Reading a Binder for a Restriction Endonuclease, One Question at a Time

The target is a restriction endonuclease from Catellatospora, and the sequence shown may be only one domain of it.

Target sequence: MPPLPPHPHRPPAHRPVDPYEVEVRVMPVLTVVETLHSLDQSEGDACVHCGTRGAGAASWSPDELVPVGRERHRGTVIRAHRDCAPNWLARWFRDGDELKQQQLGYYRVREQIATELVEYQLDARLRRYEQMSEEDRPRRELVDWEITVIHEAALAVRFGIPDES

Starting binder: MIEVKEREGYILIILEDDEGRTLRAYFIPSPEGDEYEVIAFERPGERAKIIVRFGFVSEEEFEEFLENPEKVLELIERF

In silico complex, binder last:
């Protein structure tokens, strides 16, 4: 497997009393070849849908670029804005060949699993917090961090996170 | 409690113990081989902790899990 560039941004590891773990071993990603228009897109520095450069995946931001596949020849991770990614993928699969149609089912399964992860984890926390007195409930900052980590785990399920090797 | 659900494109095995701890393990056939990709996560009964594990099992191991679903709990230690 060709080496991948390091993910330029990661979820911050800044709440030491909040033990969230996401373990990623090996993740398949889609191969996309003919839709790239610039070097920035092929290197993952610009959105493959709109062409505009974006922020890395270090924080939950609408300008954040998320991985959506790999460039075929170099194996570099290609990215799109969070709001662009569904439209890009829908267009890519709609106009795709037989290989892309086979991959559609696989991608949809991962998307369903990611959705179930978020719903399951949020529902469990909401039920627990509703049963606590106000003085025992976690502060808003901790809850916001938990939501961020849950969504980062969901991104890993949907799109994969490249190994640093 | 043990549930095995056949879905389009994957198999889901759900285990729940007497203390409300659950494990959800999704088995997705690998497009390139005789393996299943495994995505597993749990909701610990009292601690708000998220662990998502990714890995692969052989088709032979997967068939063993279908015959003995409780063995899926071993994935927590393996992955």
């Amino acid at each position: 497997m060709p080496p991948l560039p390091p993910h330029p941004h990661r979820p911050p590891a800044h709440r030491p009393v909040d033990p969230y773990e996401v373990e990623v071993r090996v993740m398949p990603v889609l191969t996309v070849v003919e839709t790239l228009h610039s070097l920035d897109q092929s290197e993952g520095d610009a959105c493959v849908h709109c062409g505009t450069r974006g922020a890395g995946a270090a924080s939950w931001s609408p300008d954040e670029l998320v991985p959506v596949g790999r460039e075929r020849h170099r194996g570099t991770v290609i990215r799109a804005h969070r709001d662009c990614a569904p439209n890009w993928l829908a267009r890519w699969f709609r106009d795709g060949d037989e290989l892309k149609q086979q991959q559609l089912g696989y991608y949809r399964v991962r998307e369903q699993i990611a959705t179930e992860l978020v719903e399951y984890q949020l529902d469990a926390r909401l039920r627990r917090y509703e049963q606590m007195s106000e003085e025992d409930r976690p502060r808003r900052e901790l809850v916001d961090w938990e939501i961020t980590v849950i969504h980062e785990a969901a991104l890993a399920v949907r799109f994969g996170i490249p190994d640093e090797s | 409690m043990i549930e095995v659900k056949e879905r389009e494109g994957y198999i889901l095995i759900i285990l729940e113990d007497d203390e409300g701890r659950t494990l959800r393990a999704y088995f997705i056939p690998s497009p390139e081989g005789d393996e299943y990709e495994v995505i597993a996560f749990e909701r610990p009964g009292e601690r708000a902790k998220i662990i998502v594990r990714f890995g692969f099992v052989s088709e032979e191991e997967f068939e063993e899990f279908l015959e003995n679903p409780e063995k899926v709990l071993e994935l927590i230690e393996r992955f």

Structures and outcomes here are computed, not measured: each effect comes from comparing what structure prediction says about the interface before and after a change.

1. Q: We are trying to decide which designs to keep, so may I ask whether the glutamate 8 to phenylalanine, phenylalanine 54 to arginine variant of the binder should bind the target worse than the parent, our best design so far?
A: Yes, much worse, by prediction, so the parent stays. In the parent, the binder's Phe54, on strand 5, packs on the target's Val24, Met27, Ala156 and Val157, while loop residue Glu8 only grazes Val109. The candidate settles into no reliable placement, so its new contacts can't be read. A charged arginine probably suits that largely greasy patch poorly, but the two mutations aren't separated.

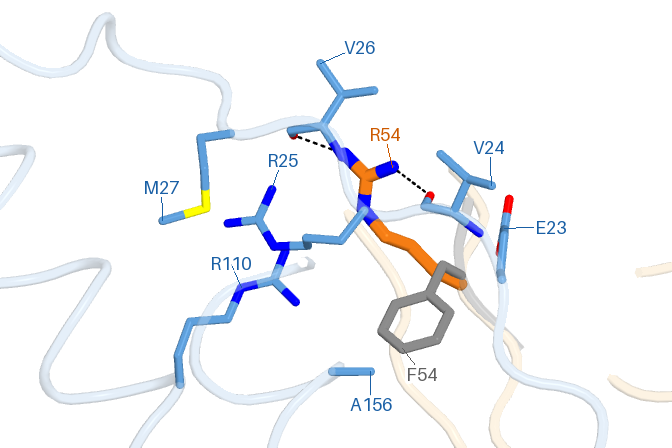
Phenylalanine 54 to arginine, old side chain in gray and new one in orange, with the target's Glu23, Val24, Arg25, Val26, Met27, Arg110 and Ala156 in blue. Each close-up shows one of several predicted models, with close polar atoms joined by dashes; the text counts only contacts that most of the models share.

2. Q: Could glycine 9 to phenylalanine, arginine 24 to tyrosine and glutamate 37 to glutamine together weaken the interaction with the target?
A: Yes, they likely weaken it a great deal, and the parent is kept. Arg24, on strand 3, forms a salt bridge with the target's Glu116 and packs on Tyr120. Glu37, on strand 4, pairs with Arg110 and hydrogen-bonds to Tyr106. Gly9, in a loop, lightly touches Val109. Tyrosine and glutamine carry no charge, so both salt bridges should be lost, though the prediction finds no dependable pose in which to check.

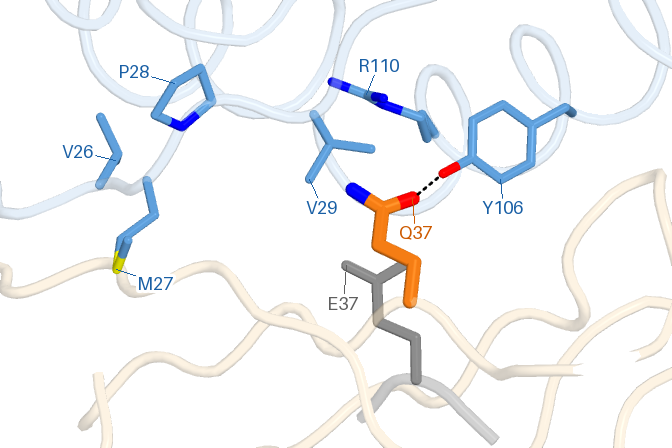
Glutamate 37 to glutamine, with the target's Val26, Met27, Pro28, Val29, Tyr106 and Arg110.

3. Q: Real talk, is the trio of glutamate 8 to aspartate, tyrosine 10 to methionine and phenylalanine 41 to isoleucine bad news for binding?
A: Yes, predicted binding suffers, and the parent remains. Tyr10, on strand 2, packs on the target's Val109 and Gln112 and hydrogen-bonds to Gln112; Met10 packs on Val109 and Ile113 without that bond. Asp8 gains its own hydrogen bond to Gln112. On strand 4, Phe41 touches Leu117 and Tyr120, but Ile41 keeps only Leu117. The binder also shifts, so the loss may reflect the whole rearrangement.

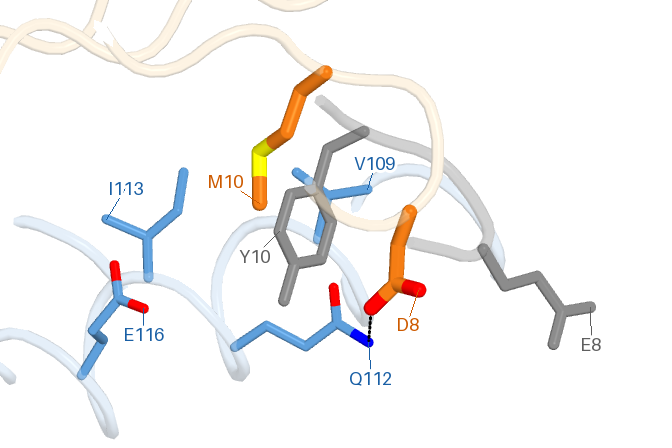
Tyrosine 10 to methionine and glutamate 8 to aspartate, with the target's Val109, Gln112, Ile113 and Glu116.

4. Q: We are still deciding which designs to keep, so may I ask whether the glutamate 37 to tryptophan, phenylalanine 54 to aspartate variant should bind worse than the parent?
A: Yes, worse than the parent, the prediction says, so neither mutation is kept. Trp37 still packs on the target's Tyr106 but loses the salt bridge with Arg110. Asp54 packs on Val26 and hydrogen-bonds to the backbone of Met27, giving up Phe54's contacts with Val24, Ala156 and Val157. A small, charged side chain probably can't replace that greasy contact, though tryptophan may share the blame.

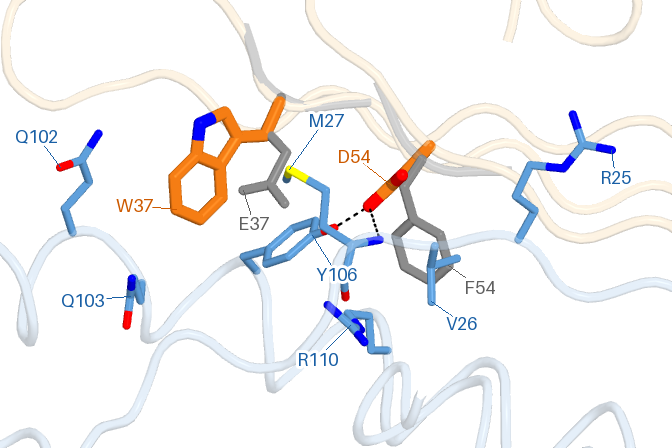
Phenylalanine 54 to aspartate and glutamate 37 to tryptophan, the old binder laid onto the new pose, with the target's Arg25, Val26, Met27, Gln102, Gln103, Tyr106 and Arg110.

5. Q: Could isoleucine 51 to methionine with phenylalanine 56 to leucine weaken the interaction with the target?
A: Unlikely; it should stay similar, and the parent is retained. Both residues sit on strand 5. Ile51 just grazes the target's Glu21 and Met51 holds nothing steadily, while residue 56 makes no lasting contact either way. Swapping one greasy side chain for another here probably matters little. The salt bridge between the binder's Arg53 and the target's Glu23 disappears, yet the prediction hardly moves.

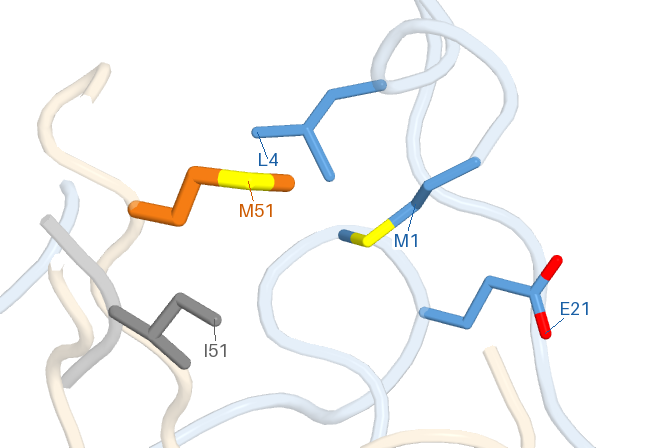
Isoleucine 51 to methionine, with the target's Met1, Leu4 and Glu21.

6. Q: Real talk, is combining serine 30 to asparagine, glutamate 37 to threonine and phenylalanine 56 to glutamate bad news for binding?
A: No, good news: predicted binding rises, and all three mutations carry forward in a new parent. Thr37 keeps a hydrogen bond to the target's Tyr106 and packs on it, but gives up the salt bridge with Arg110. Asn30, in a loop, lightly touches Leu30 and Tyr106; Glu56 touches nothing steadily. Nearby, the binder's Pro31 now packs on Gln102 and Gln103, and Glu32 hydrogen-bonds to Gln103. These loop contacts may repay the lost salt bridge, but no single mutation can claim the gain.

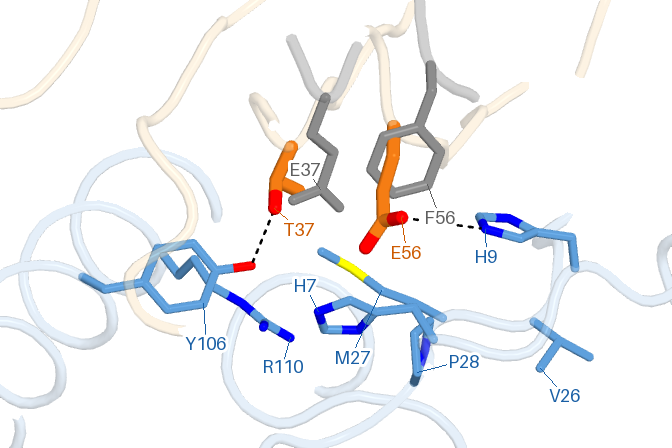
Glutamate 37 to threonine and phenylalanine 56 to glutamate, with the target's His7, His9, Val26, Met27, Pro28, Tyr106 and Arg110.

7. Q: With designs still to choose between, may I ask whether the alanine 48 to lysine, phenylalanine 54 to glycine variant should bind worse than the parent?
A: No, it should bind much better, by prediction, and both mutations join the parent. Ala48, in a loop, merely grazes the target's Arg125; Lys48 forms a salt bridge with Asp18, and its backbone pairs with that of Glu21. Gly54 drops phenylalanine's packing on Arg25, Met27 and Val157, but its backbone pairs with Val26. Lysine's positive charge suits Asp18, and glycine's lack of a side chain may let the strands meet closely. Their shares can't be told apart.

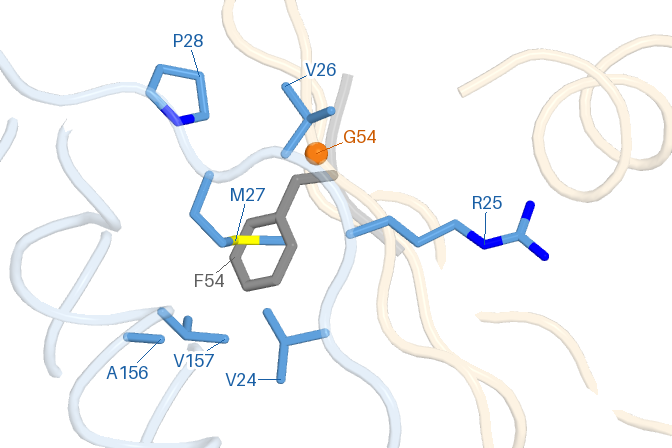
Phenylalanine 54 to glycine, with the target's Val24, Arg25, Val26, Met27, Pro28, Ala156 and Val157.

8. Q: Could tyrosine 26 to phenylalanine, glutamate 32 to lysine and leucine 73 to glutamate weaken the interaction with the target?
A: Yes, they likely weaken it severely, so the parent stands. On strand 3, Phe26 still packs on the target's Ile113 and Glu116 but loses tyrosine's hydrogen bond to Glu116. In the loop, Glu32 has a salt bridge with Arg72 and a hydrogen bond to Gln103; Lys32 has only a hydrogen bond to the backbone of Leu30. Residue 73, on helix 2, touches nothing steadily. Putting a positive charge near Arg72 is a plausible part of the harm.

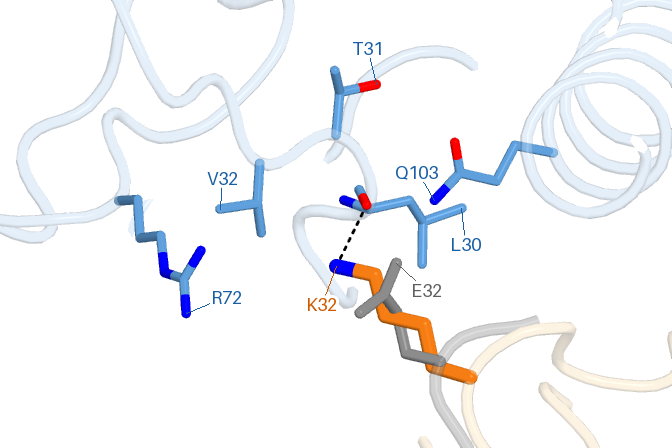
Glutamate 32 to lysine, with the target's Leu30, Thr31, Val32, Arg72 and Gln103.

9. Q: Real talk, are tyrosine 26 to phenylalanine, lysine 49 to arginine and glycine 54 to phenylalanine bad news for binding?
A: Yes, predicted binding suffers badly, and the parent is unchanged. Phe26 again lacks the hydrogen bond to the target's Glu116. On strand 5, Lys49's salt bridge with Glu23 gives way to light touches, although arginine has the same charge. Phe54 packs on Val26, Met27 and Pro28 but loses the backbone pairing with Val26. The lost polar contacts probably outweigh the added packing.

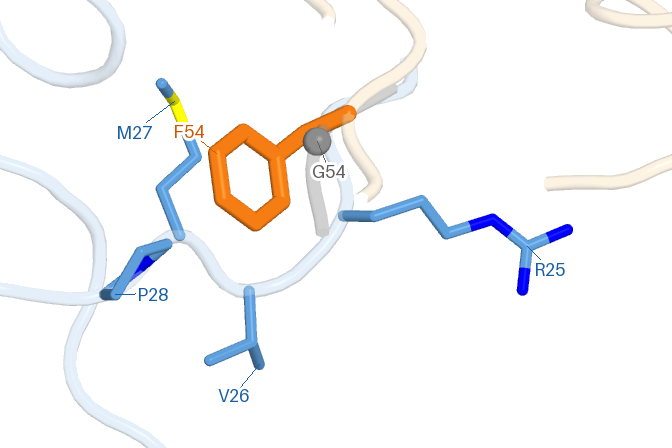
Glycine 54 to phenylalanine, with the target's Arg25, Val26, Met27 and Pro28.

10. Q: To help us decide what to keep, should the phenylalanine 41 to valine, glycine 54 to phenylalanine variant bind the target worse than the parent?
A: Yes, much worse than the parent, which is kept, according to the prediction. Phe41 packs on the target's Leu117 and Tyr120; the smaller Val41 only skims Leu117. Phe54 gains Val24 and Val157 but loses the backbone pairing with Val26. The binder shifts, and its Tyr10 drops the hydrogen bond to Gln112. Valine is probably too small to fill phenylalanine's role, though residue 54 changes too.

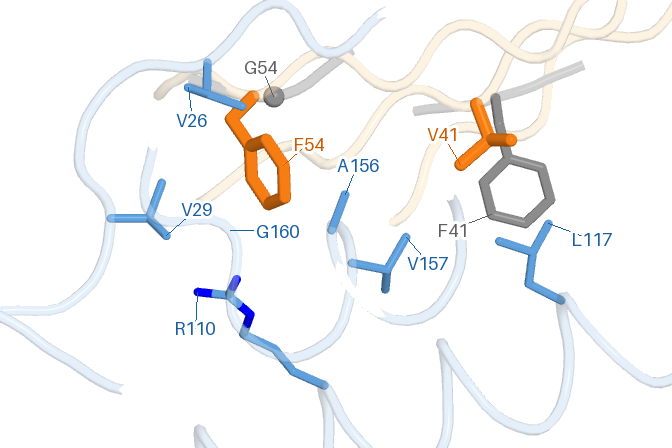
Glycine 54 to phenylalanine and phenylalanine 41 to valine, with the target's Val26, Val29, Arg110, Leu117, Ala156, Val157 and Gly160.

11. Q: Could glutamate 46 to proline plus glycine 54 to serine weaken the interaction with the target?
A: Yes, it likely weakens it, and the parent holds its place. Ser54 packs on the target's Met27, and its side chain hydrogen-bonds to the backbone of Val26, replacing glycine's backbone-to-backbone pairing. Pro46, in a loop, loses a faint touch on Arg128. Elsewhere, the binder's Glu32 loses its salt bridge with Arg72. Even a small side chain at 54 may disturb the strand pairing, but proline could contribute.

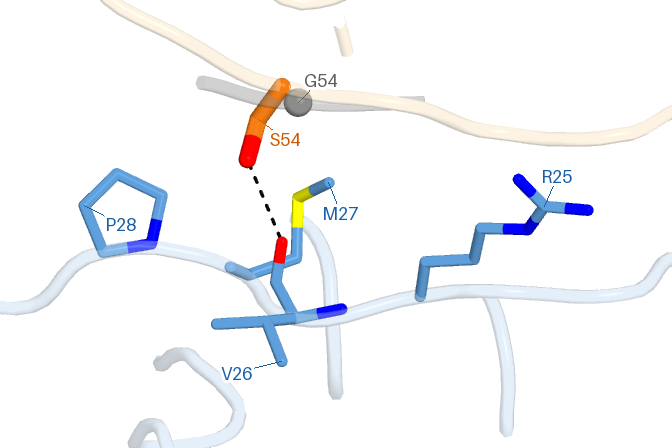
Glycine 54 to serine, with the target's Arg25, Val26, Met27 and Pro28.

12. Q: Real talk, is the set glycine 9 to aspartate, glutamate 16 to glutamine and glycine 54 to phenylalanine bad news for binding?
A: Yes, predicted binding suffers, and the parent stays. Phe54 packs on the target's Arg25, Val26 and Pro28, again without the backbone pairing to Val26. Asp9 packs on Val109, where glycine barely reached it; residue 16, on strand 2, contacts nothing steadily. Arg53 gains a salt bridge with Glu23, but Glu32 loses its own with Arg72. Added bulk at 54 probably costs more than it brings.

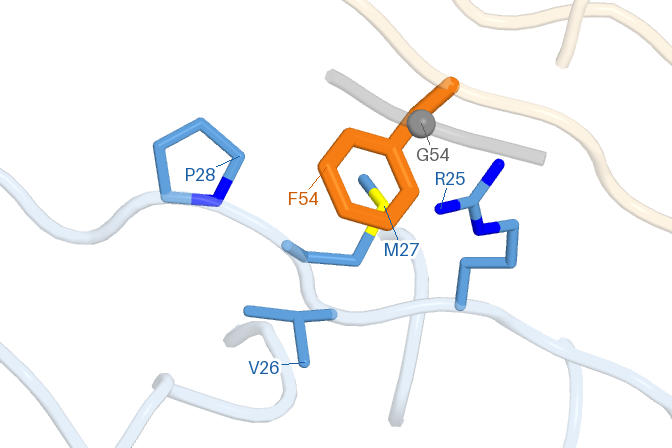
Glycine 54 to phenylalanine in this second set of partners, with the target's Arg25, Val26, Met27 and Pro28.

13. Q: Choosing what to keep once more, should the phenylalanine 41 to tyrosine, glutamate 46 to aspartate, valine 52 to isoleucine variant bind worse than the parent?
A: No, about the same as the parent, by prediction, so the parent is retained. Tyr41 keeps the target's Leu117 and Tyr120 and adds a hydrogen bond to Gln121. Ile52, on strand 5, keeps its backbone pairing with Glu23 and Arg25, trading Leu117 for Val22 and Val157. Asp46 loses a slight touch on Arg128, and Tyr10 loses its hydrogen bond to Gln112. Similar size and character at 41 and 52 probably explain the small effect.

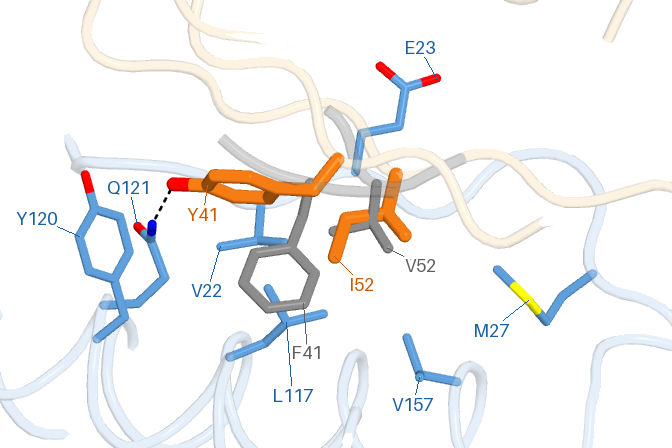
Valine 52 to isoleucine and phenylalanine 41 to tyrosine, with the target's Val22, Glu23, Met27, Leu117, Tyr120, Gln121 and Val157.

14. Q: Could isoleucine 28 to alanine and glutamate 32 to arginine weaken the interaction with the target?
A: Yes, they likely weaken it greatly, and the parent remains. On strand 3, Ile28 packs on the target's Tyr106, Val109, Arg110 and Ile113; Ala28 only brushes Val109. Arg32 loses glutamate's salt bridge with Arg72 and hydrogen bond to Gln103. Alanine is probably too small for this greasy contact, and arginine carries the same charge as Arg72, so either could hurt.

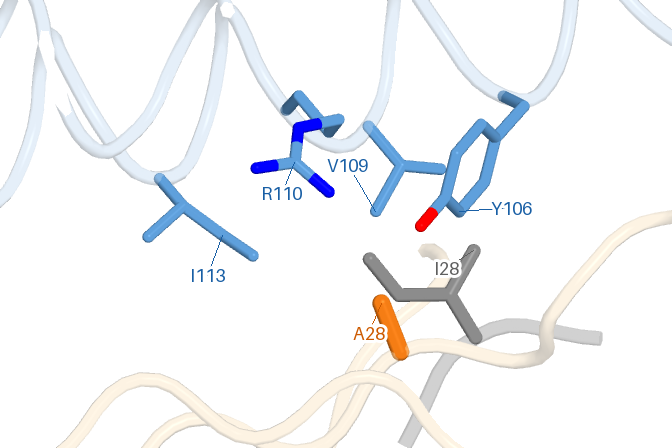
Isoleucine 28 to alanine, with the target's Tyr106, Val109, Arg110 and Ile113.

15. Q: Real talk, are proline 29 to valine, proline 31 to tyrosine and glutamate 56 to phenylalanine bad news for binding?
A: Yes, predicted binding suffers heavily, and the parent is kept. Pro31, in a loop, packs on the target's Leu30, Gln102, Gln103 and Tyr106. Pro29, on strand 3, lightly touches Tyr106, and Glu56 packs on Pro28. The candidate yields no trustworthy arrangement, so the contacts don't reveal which mutation does the damage.

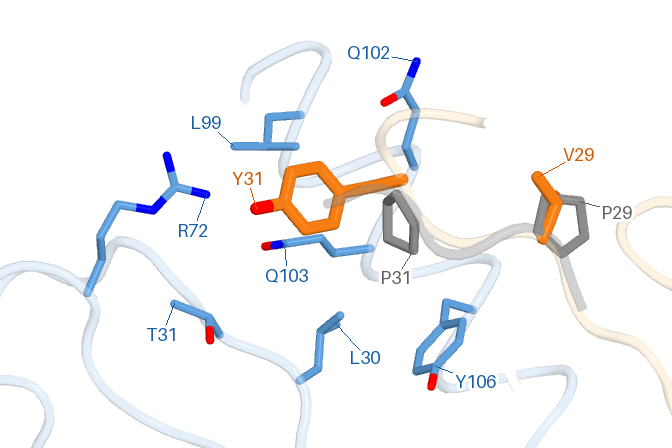
Proline 31 to tyrosine and proline 29 to valine, the variant laid onto the earlier design's pose, with the target's Leu30, Thr31, Arg72, Leu99, Gln102, Gln103 and Tyr106.

16. Q: Is the proline 31 to serine, isoleucine 76 to lysine variant one to drop, because it should bind the target worse than the parent?
A: No, about the same as the parent, the prediction says, so nothing changes. Ser31 makes only light contact with the target's Leu99, Gln102 and Gln103, and the neighboring Glu32 loses its hydrogen bond to Gln103. Residue 76, on helix 2, has no steady contact before or after. The contacts alone would suggest a loss, and they don't explain why none is predicted.

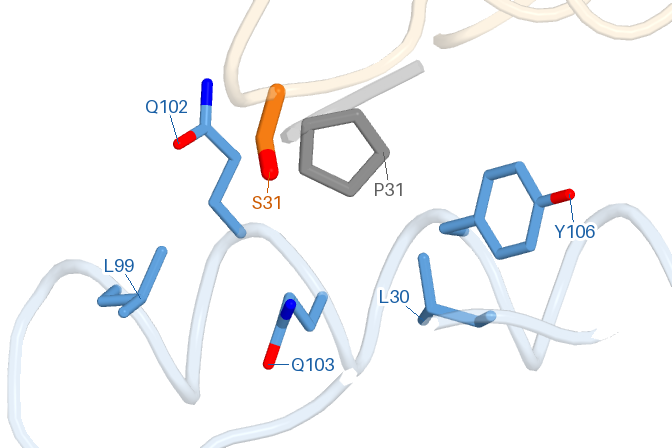
Proline 31 to serine, with the target's Leu30, Leu99, Gln102, Gln103 and Tyr106.

17. Q: Could glutamate 42 to tryptophan with lysine 49 to tyrosine weaken the interaction with the target?
A: Yes, it likely weakens it, and the parent stays. Tyr49 packs on the target's Val17, Asp18 and Pro19, but without a positive charge it loses lysine's salt bridge with Glu23. Arg53 picks up a salt bridge with Glu23, while Ile50 loses its backbone pairing with Glu21. Residue 42, on strand 4, makes no steady contact either way. The lost charge at 49 is a likely contributor.

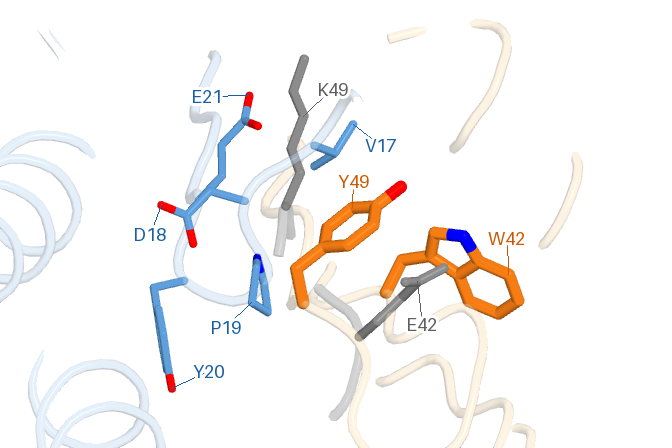
Lysine 49 to tyrosine and glutamate 42 to tryptophan, the old binder laid onto the new pose, with the target's Val17, Asp18, Pro19, Tyr20 and Glu21.

18. Q: Real talk, is joining glutamate 32 to arginine, phenylalanine 41 to tyrosine and valine 52 to leucine bad news for binding?
A: Yes, predicted binding suffers, and the parent is not replaced. Arg32 just grazes the target's Thr31, without the salt bridge to Arg72. Tyr41 packs on Leu117 but not Tyr120. Leu52 keeps its backbone pairing with Glu23 but loses the one with Arg25. Arginine facing Arg72 is a reasonable suspect, though the three changes come together.

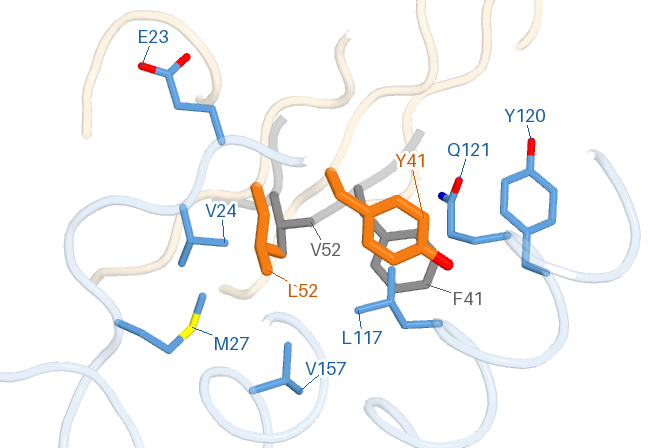
Valine 52 to leucine and phenylalanine 41 to tyrosine, with the target's Glu23, Val24, Met27, Leu117, Tyr120, Gln121 and Val157.

The best design overall is the parent formed by candidates 6 and 7, carrying Asn30, Thr37, Lys48, Gly54 and Glu56. It is predicted to bind much better than the starting design; whether it binds at all is unknown.

Final binder: MIEVKEREGYILIILEDDEGRTLRAYFIPNPEGDEYTVIAFERPGERKKIIVRGGEVSEEEFEEFLENPEKVLELIERF

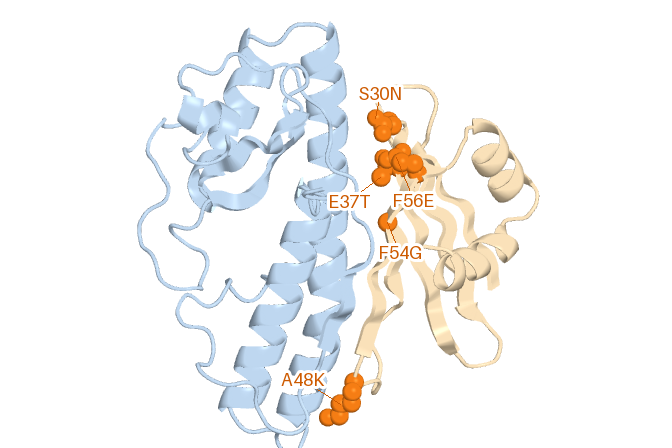
The whole final complex, target in pale blue and binder in pale orange, with the side chains that differ from the start as orange spheres.

What does this target want from a binder? The predictions favor a greasy center: isoleucine at 28 against Tyr106, Val109 and Ile113, and an aromatic at 41 against Leu117 and Tyr120. Isoleucine and valine at 41 both come with losses, while tyrosine appears once without harm and once with it. Tyrosine at 26, with its hydrogen bond to Glu116, also looks worth keeping.

Around that center, charge should be matched. The predictions favor glutamate at 32 facing Arg72, and lysine at 48 and 49 facing Asp18 and Glu23. All three candidates with a positive residue at 32 fare worse. At 37, threonine appears in the improved design, while glutamine and tryptophan appear in weaker ones.

Along strand 5, the predictions favor backbone pairing. Glycine at 54 arrives with the largest gain, and every later candidate that replaces it, with phenylalanine or serine, does worse. Valine or isoleucine seems to suit 52. What to avoid, then, is bulk at 54, positive charge at 32 and shrunken side chains at 28 or 41. Because every candidate combines mutations, each lesson is a strong hint rather than an isolated effect.